User: An arginine projects from a helix of my target, an IS200/IS605 family transposase from Chloroflexota. How does this 67-residue minibinder sit around it?

Target: MSYWRLFYHIVWATRNREPLIGAEVAADLYQVIAGKATQLGAIVHAVGGIEDHVHVATSVPPKLALSEFIGQLKGSSAHLANHKLALPVTFAWQAEYGVLSFDGKQLARIIAYVQEQKQHHAQGTLIPVLERSASPRSS

Starting binder: MEDFSPEELESFVRVFDKAVENPKKKKWFEENGYDVDKFTDDESVELFIDLIENGPGGAVQFLFLDA

Predicted complex (target, then binder):
Amino acid sequence: MSYWRLFYHIVWATRNREPLIGAEVAADLYQVIAGKATQLGAIVHAVGGIEDHVHVATSVPPKLALSEFIGQLKGSSAHLANHKLALPVTFAWQAEYGVLSFDGKQLARIIAYVQEQKQHHAQGTLIPVLERSASPRSS
Amino acid sequence: MEDFSPEELESFVRVFDKAVENPKKKKWFEENGYDVDKFTDDESVELFIDLIENGPGGAVQFLFLDA
């Protein structure tokens, strides 16, 4: 088996950044994301977020296309949100996502950042490149 | 060796302490020889980093993913 050691930070938001991920639903949503990632053969290091977006720190086998992997996480979690959670509106994710690789020496920092999203948003201690879930539009 | 800010170190302690507050995760620490009730913040940070870098497979997922 080929050697690989890959670390990714993935971020995506609800459509129009609707604040649909309240405290009552967040844990169920994160568990579905982590469970699906593990089922697909990835190693999940952290899942977190606030009401309008999610962060995932994960190691993904190189045989998996990241777009397909992320699509499965988004699809499984949106399915849970629409069929198992009592939300006032239909739940949808944005189409885009942000994905960055990072050095394994950063793993503790990334795990803590993902786990404490509420604190970072409240205190203004965001890491801007880890909050970007879409490319700027070309004009 | 690692350049962690004071705010990052405080975050590591909070993440570690949340795991210690969970009875099933605390039992894991004790079964693996970690007397976490007696840890200082520095010891908590050191173990947090060590488990992430060198811990047994699945430990980070069990201990540090939100339940």

Advisor: That is target Arg109, which forms a salt bridge with binder Glu8. The binder's first and third helices lie against the target helix carrying it, while the fourth helix and tail reach a strand around target Val44. All structures and binding changes here come from prediction, not experiment.

User: What do the binder mutations F12Y and R14Q do together?

Advisor: The pair ranks far worse than the start. Binder Phe12 rests on target Ala108, Arg109 and Ala112, and binder Arg14 forms a salt bridge with target Glu116. The variant cannot be placed reliably. A buried hydroxyl or the lost charge could be responsible.

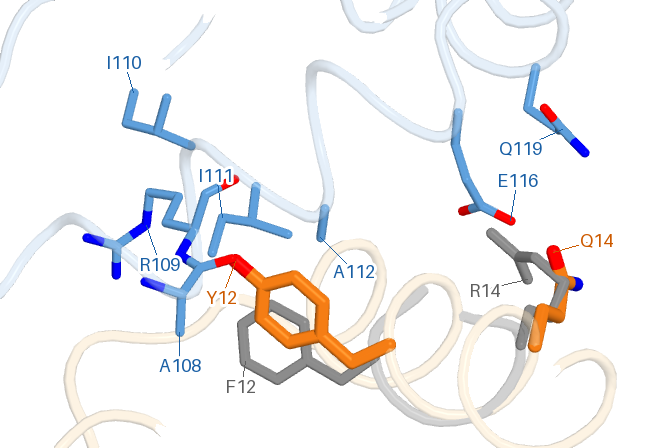
F12Y and R14Q are overlaid on the earlier pose near target Ala108, Arg109, Ala112 and Glu116, with old side chains gray, new ones orange and target residues blue. The close-ups each come from a single predicted structure, whose polar contacts are dashed; a bond that most other predictions lack is treated as absent in the text.

User: And F4Y with A67V?

Advisor: This step comes out ahead in the prediction and becomes the working design. Binder Tyr4 leans on target Arg109 as phenylalanine does. At the binder's tail, Ala67 only grazes the target, whereas Val67 meets target Tyr30, Gln31 and Val47. That added nonpolar contact may help, though neither mutation is tested alone. Binder Glu2 also gains a hydrogen bond to target Gln106, while binder Val15 leaves target Glu116.

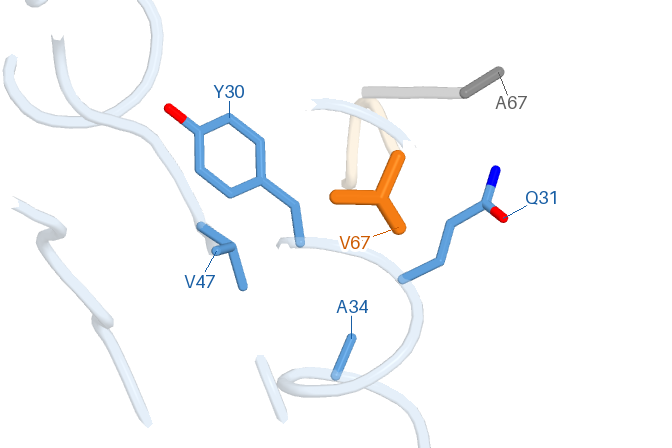
A67V is shown with target Tyr30, Gln31, Ala34 and Val47.

User: How does I52K fare?

Advisor: It ranks far worse than the working design. Ile52, in the binder's third helix, touches target Leu107, Ala108 and Ile111. Lysine yields no dependable pose, probably because this nonpolar patch offers its charge no partner.

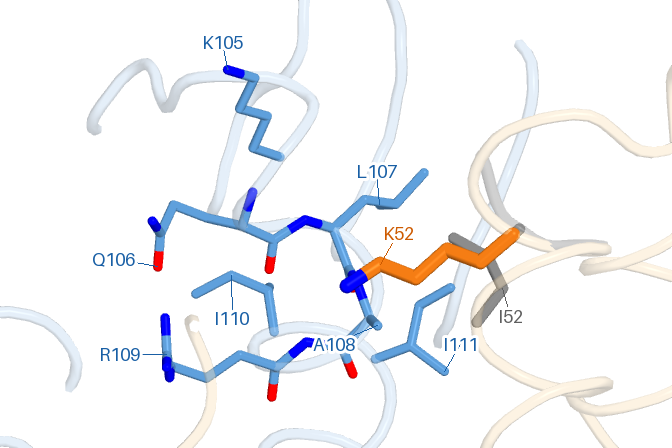
I52K is overlaid on the earlier pose beside target Leu107, Ala108 and Ile111.

User: What about S11V?

Advisor: That comes out far behind in the prediction. Ser11, in the binder's first helix, hydrogen-bonds to target Glu116. The variant's placement is uncertain, but valine has no hydroxyl to offer the carboxylate, a likely cost.

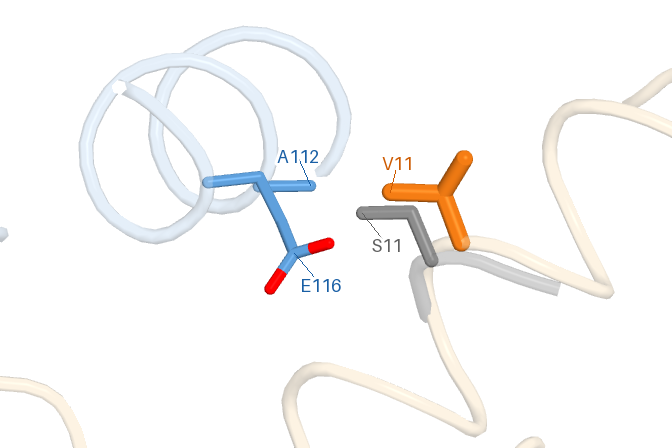
S11V appears with target Ala112 and Glu116.

User: What happens with G57L?

Advisor: It ranks better and is carried forward. Gly57, in the binder's fourth helix, has no lasting contact, while leucine reaches target Phe7, Ile43 and His45. It plausibly covers exposed surface and steadies the helix. The starting design's hydrogen bond from binder Gln61 to the backbone of target Val44 also reappears.

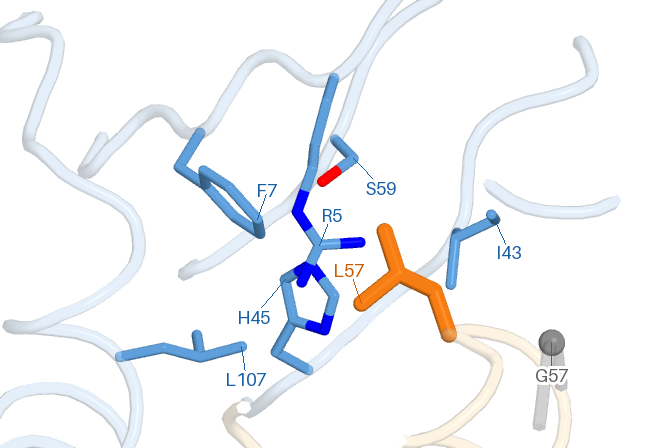
G57L is shown near target Phe7, Ile43 and His45, with the old binder overlaid on the new pose.

User: And F64H, further along that helix?

Advisor: The prediction puts it far behind. Binder Phe64 makes a backbone hydrogen bond with target Gln115, and the histidine variant has no trustworthy pose. Histidine could make the same bond, so that contact does not explain the drop.

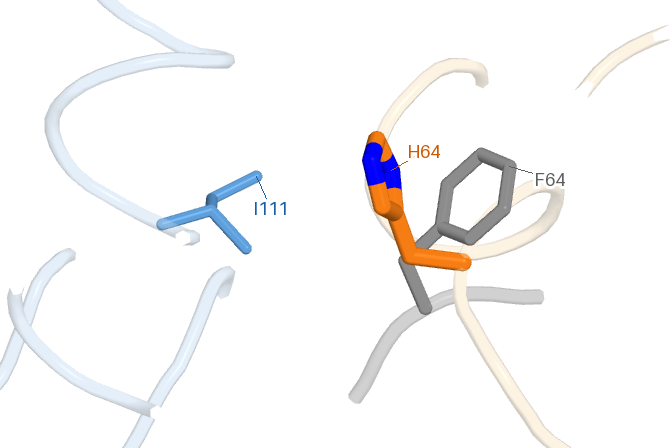
F64H is drawn beside target Ile111.

User: What do Y4L and F48I do?

Advisor: Together they rank far worse. Binder Tyr4 lies against target Arg109, and binder Phe48, in the third helix, against target Ala108. With both rings replaced, the complex is uncertain. Smaller, branched side chains may fit poorly, but the blame cannot be divided.

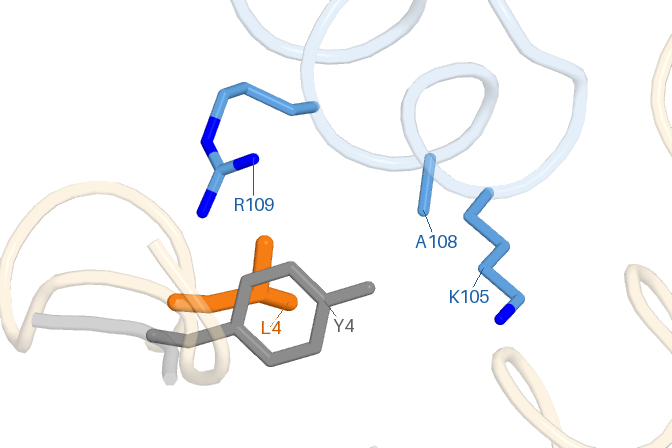
Y4L is overlaid on the earlier pose near target Lys105, Ala108 and Arg109.

User: How about F64T?

Advisor: Threonine comes out far behind in the prediction. It keeps the backbone bond with target Gln115, adds a hydrogen bond to the backbone of target His45 and touches target Ile111. However, binder Leu57 loses target Phe7 and His45, and binder Gln61 loses its bond to target Val44. Taken with histidine, this suggests that phenylalanine helps position the whole fourth helix.

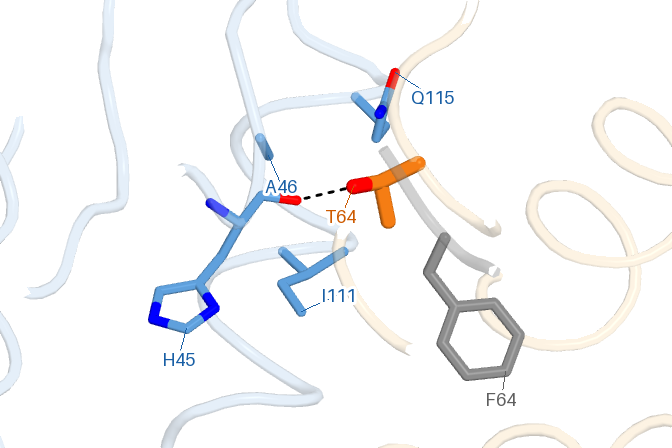
F64T is shown among target His45, Ala46, Ile111 and Gln115.

User: What does F12M do by itself?

Advisor: It ranks far worse. Binder Met12 still touches target Ala108 and Arg109 but misses Ala112, and a new contact between binder Arg14 and target Glu116 does not compensate. A flat ring probably covers these small alanines better than a flexible chain.

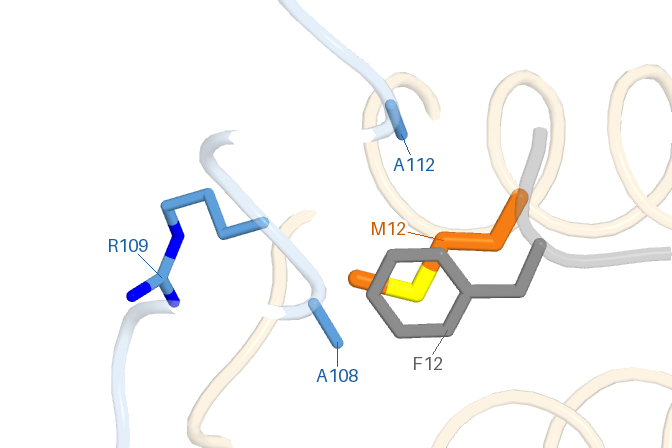
F12M appears against target Ala108, Arg109 and Ala112.

User: And F12L combined with L65Y?

Advisor: This step also ranks far worse. Binder Leu12 keeps the target alanines but loses Arg109. In the binder's tail, Tyr65 retains leucine's contacts with target Val44 and Ala46, adds Ala34 and hydrogen-bonds to the backbone of Val47. Despite further gains elsewhere, binder Val15, Phe48 and Phe64 lose their links to target Ala112, Ala108 and Gln115, respectively. A looser fit along the target helix may outweigh the additions.

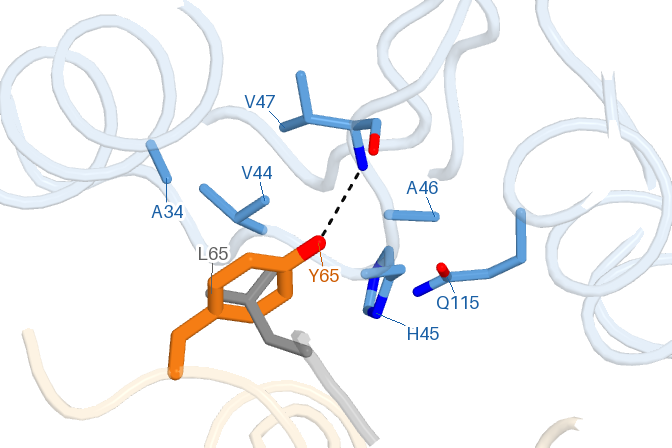
L65Y is shown near target Ala34, Val44, Ala46 and Val47, with the old binder overlaid on the new pose.

User: What about I52A?

Advisor: Alanine comes out ahead in the prediction and joins the working design. It keeps target Leu107 and Ala108 and gives up Ile111, which binder Phe48 now reaches. Binder Glu53 and Leu57 gain contacts with target Lys105 and Arg5, respectively. A small nonpolar side chain may let its neighbors settle closer, which would also fit the result for long, charged lysine.

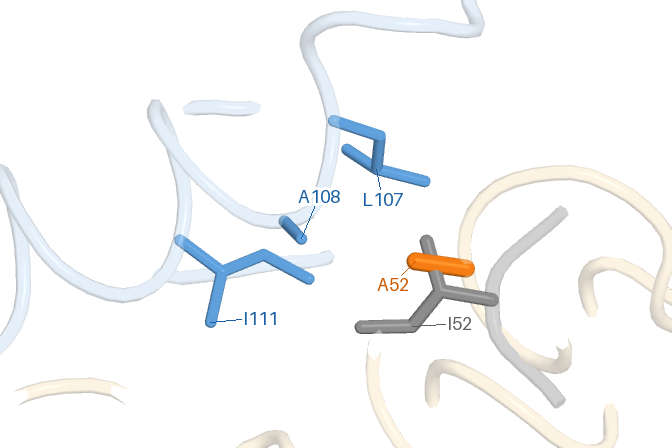
I52A is drawn with target Leu107, Ala108 and Ile111.

User: How do Q61R and L65R fare?

Advisor: They rank far worse than the updated working design. Binder Gln61 lies on target Ile43 and Val44 and bonds to the latter's backbone, whereas arginine merely brushes Val44. Binder Arg65 keeps target Val44 but trades Ala46 for His45, and binder Val15 loses target Gln115. Long, charged side chains seem ill suited to this largely nonpolar strand, though either mutation could dominate.

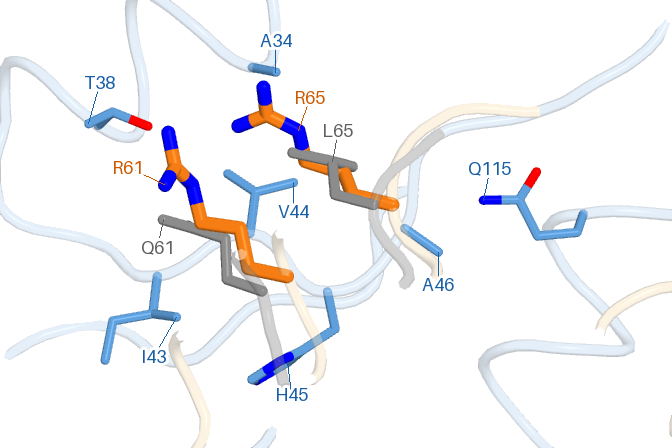
Q61R and L65R appear along target Ile43, Val44, His45 and Ala46.

User: And V15M with F48I?

Advisor: That pair ranks worse. In the binder's first helix, Met15 keeps target Ala112 but swaps Gln115 for Ile111. Binder Ile48 hardly reaches target Ala108, where phenylalanine covers both Ala108 and Ile111. Binder Glu53 picks up target Gly104. The missing ring is a plausible cause, but F48I is never tested alone.

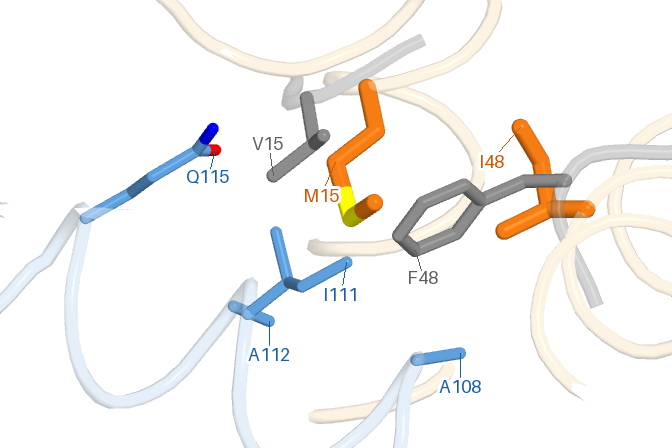
V15M and F48I are shown with target Ala108, Ile111, Ala112 and Gln115.

User: What does Q61T do?

Advisor: It falls far behind in the prediction, with no reliable placement. Threonine is probably too short to reproduce the hydrogen bond from binder Gln61 to the backbone of target Val44. Arginine also lacks that bond, so geometry seems to matter as well as reach.

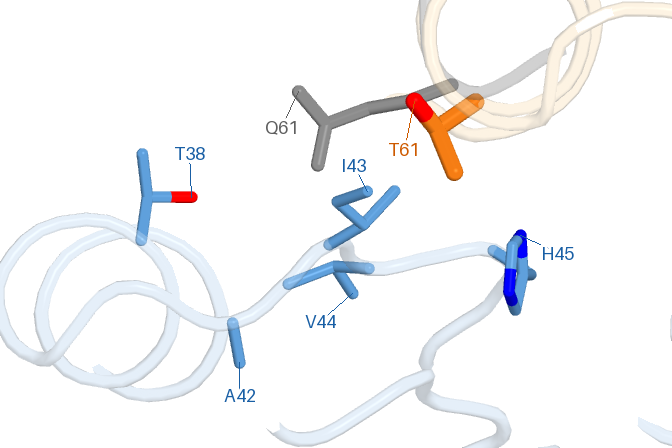
Q61T is overlaid on the earlier pose near target Thr38, Ile43 and Val44.

User: What about F12Y with L65F?

Advisor: The combination ranks far worse. In the working design, binder Phe12 covers target Ala108, Arg109 and Ala112, and binder Leu65 sits on target Val44 and Ala46. The variant gives no credible pose to compare. Either the hydroxyl or the bulkier tail residue might crowd its site.

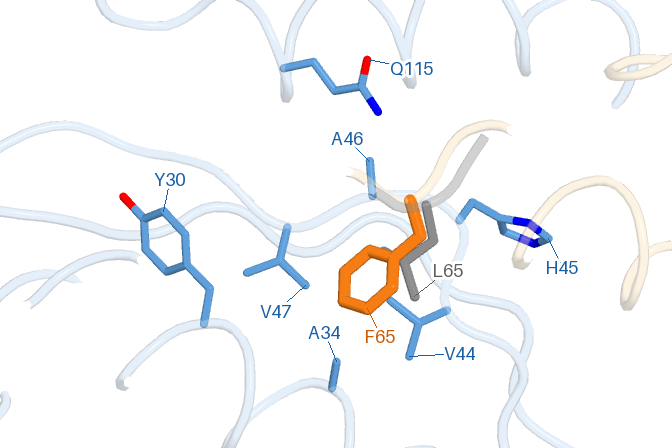
L65F is drawn near target Ala34, Val44, Ala46 and Val47.

User: And E8M?

Advisor: It comes out far behind in the prediction. In the binder's first helix, Met8 still touches target Arg109 but cannot form glutamate's salt bridge. The charge pairing therefore appears to be what matters here.

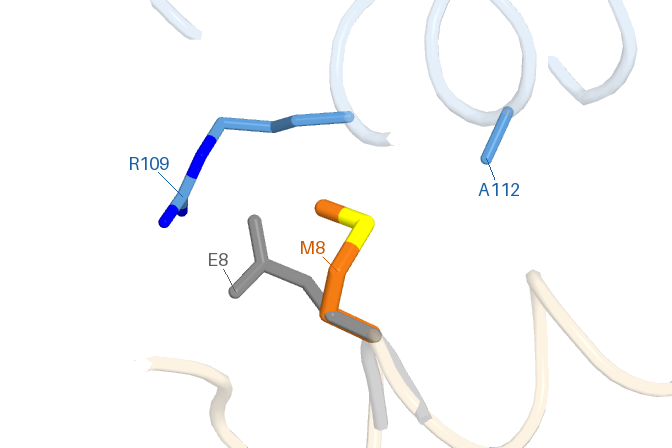
E8M appears beside target Arg109 and Ala112.

User: Which design ranks highest overall?

Advisor: The working design carrying F4Y, I52A, G57L and A67V, which ranks far better than the start and has a confidently predicted interface.

Its sequence: MEDYSPEELESFVRVFDKAVENPKKKKWFEENGYDVDKFTDDESVELFIDLAENGPLGAVQFLFLDV

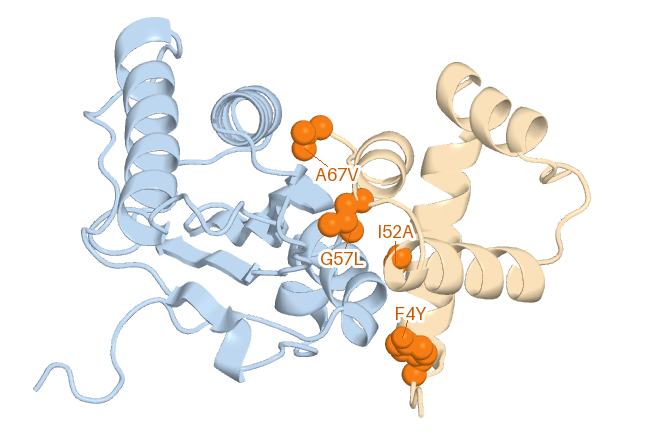
The whole final complex shows the target in pale blue and the binder in pale orange, with side chains that differ from the start as orange spheres.

User: What does this target want from a binder?

Advisor: Along the target helix, the predictions favor polar partners around a nonpolar center. Binder Glu8 pairs with target Arg109, and binder Ser11 and Arg14 engage target Glu116. Binder Phe12, Val15 and Phe48 cover the patch around target Ala108, Ile111 and Ala112, with a small alanine preferred at binder position 52.

Along the target strand, they favor a nonpolar leucine at binder position 57, a glutamine at 61 to bond with the backbone of target Val44, and phenylalanine at 64. Binder Leu65 and Val67 extend the nonpolar contact, and Tyr4 rests on target Arg109. Support for these three, and for binder Arg14, Val15 and Phe48, comes only from paired mutations.

The predictions disfavor removing the polar partners of target Arg109 and Glu116, placing positive charges on the nonpolar patches, and replacing the binder's phenylalanines at 12 and 64. They also warn against gaining a local hydrogen bond at the expense of contacts elsewhere in the interface.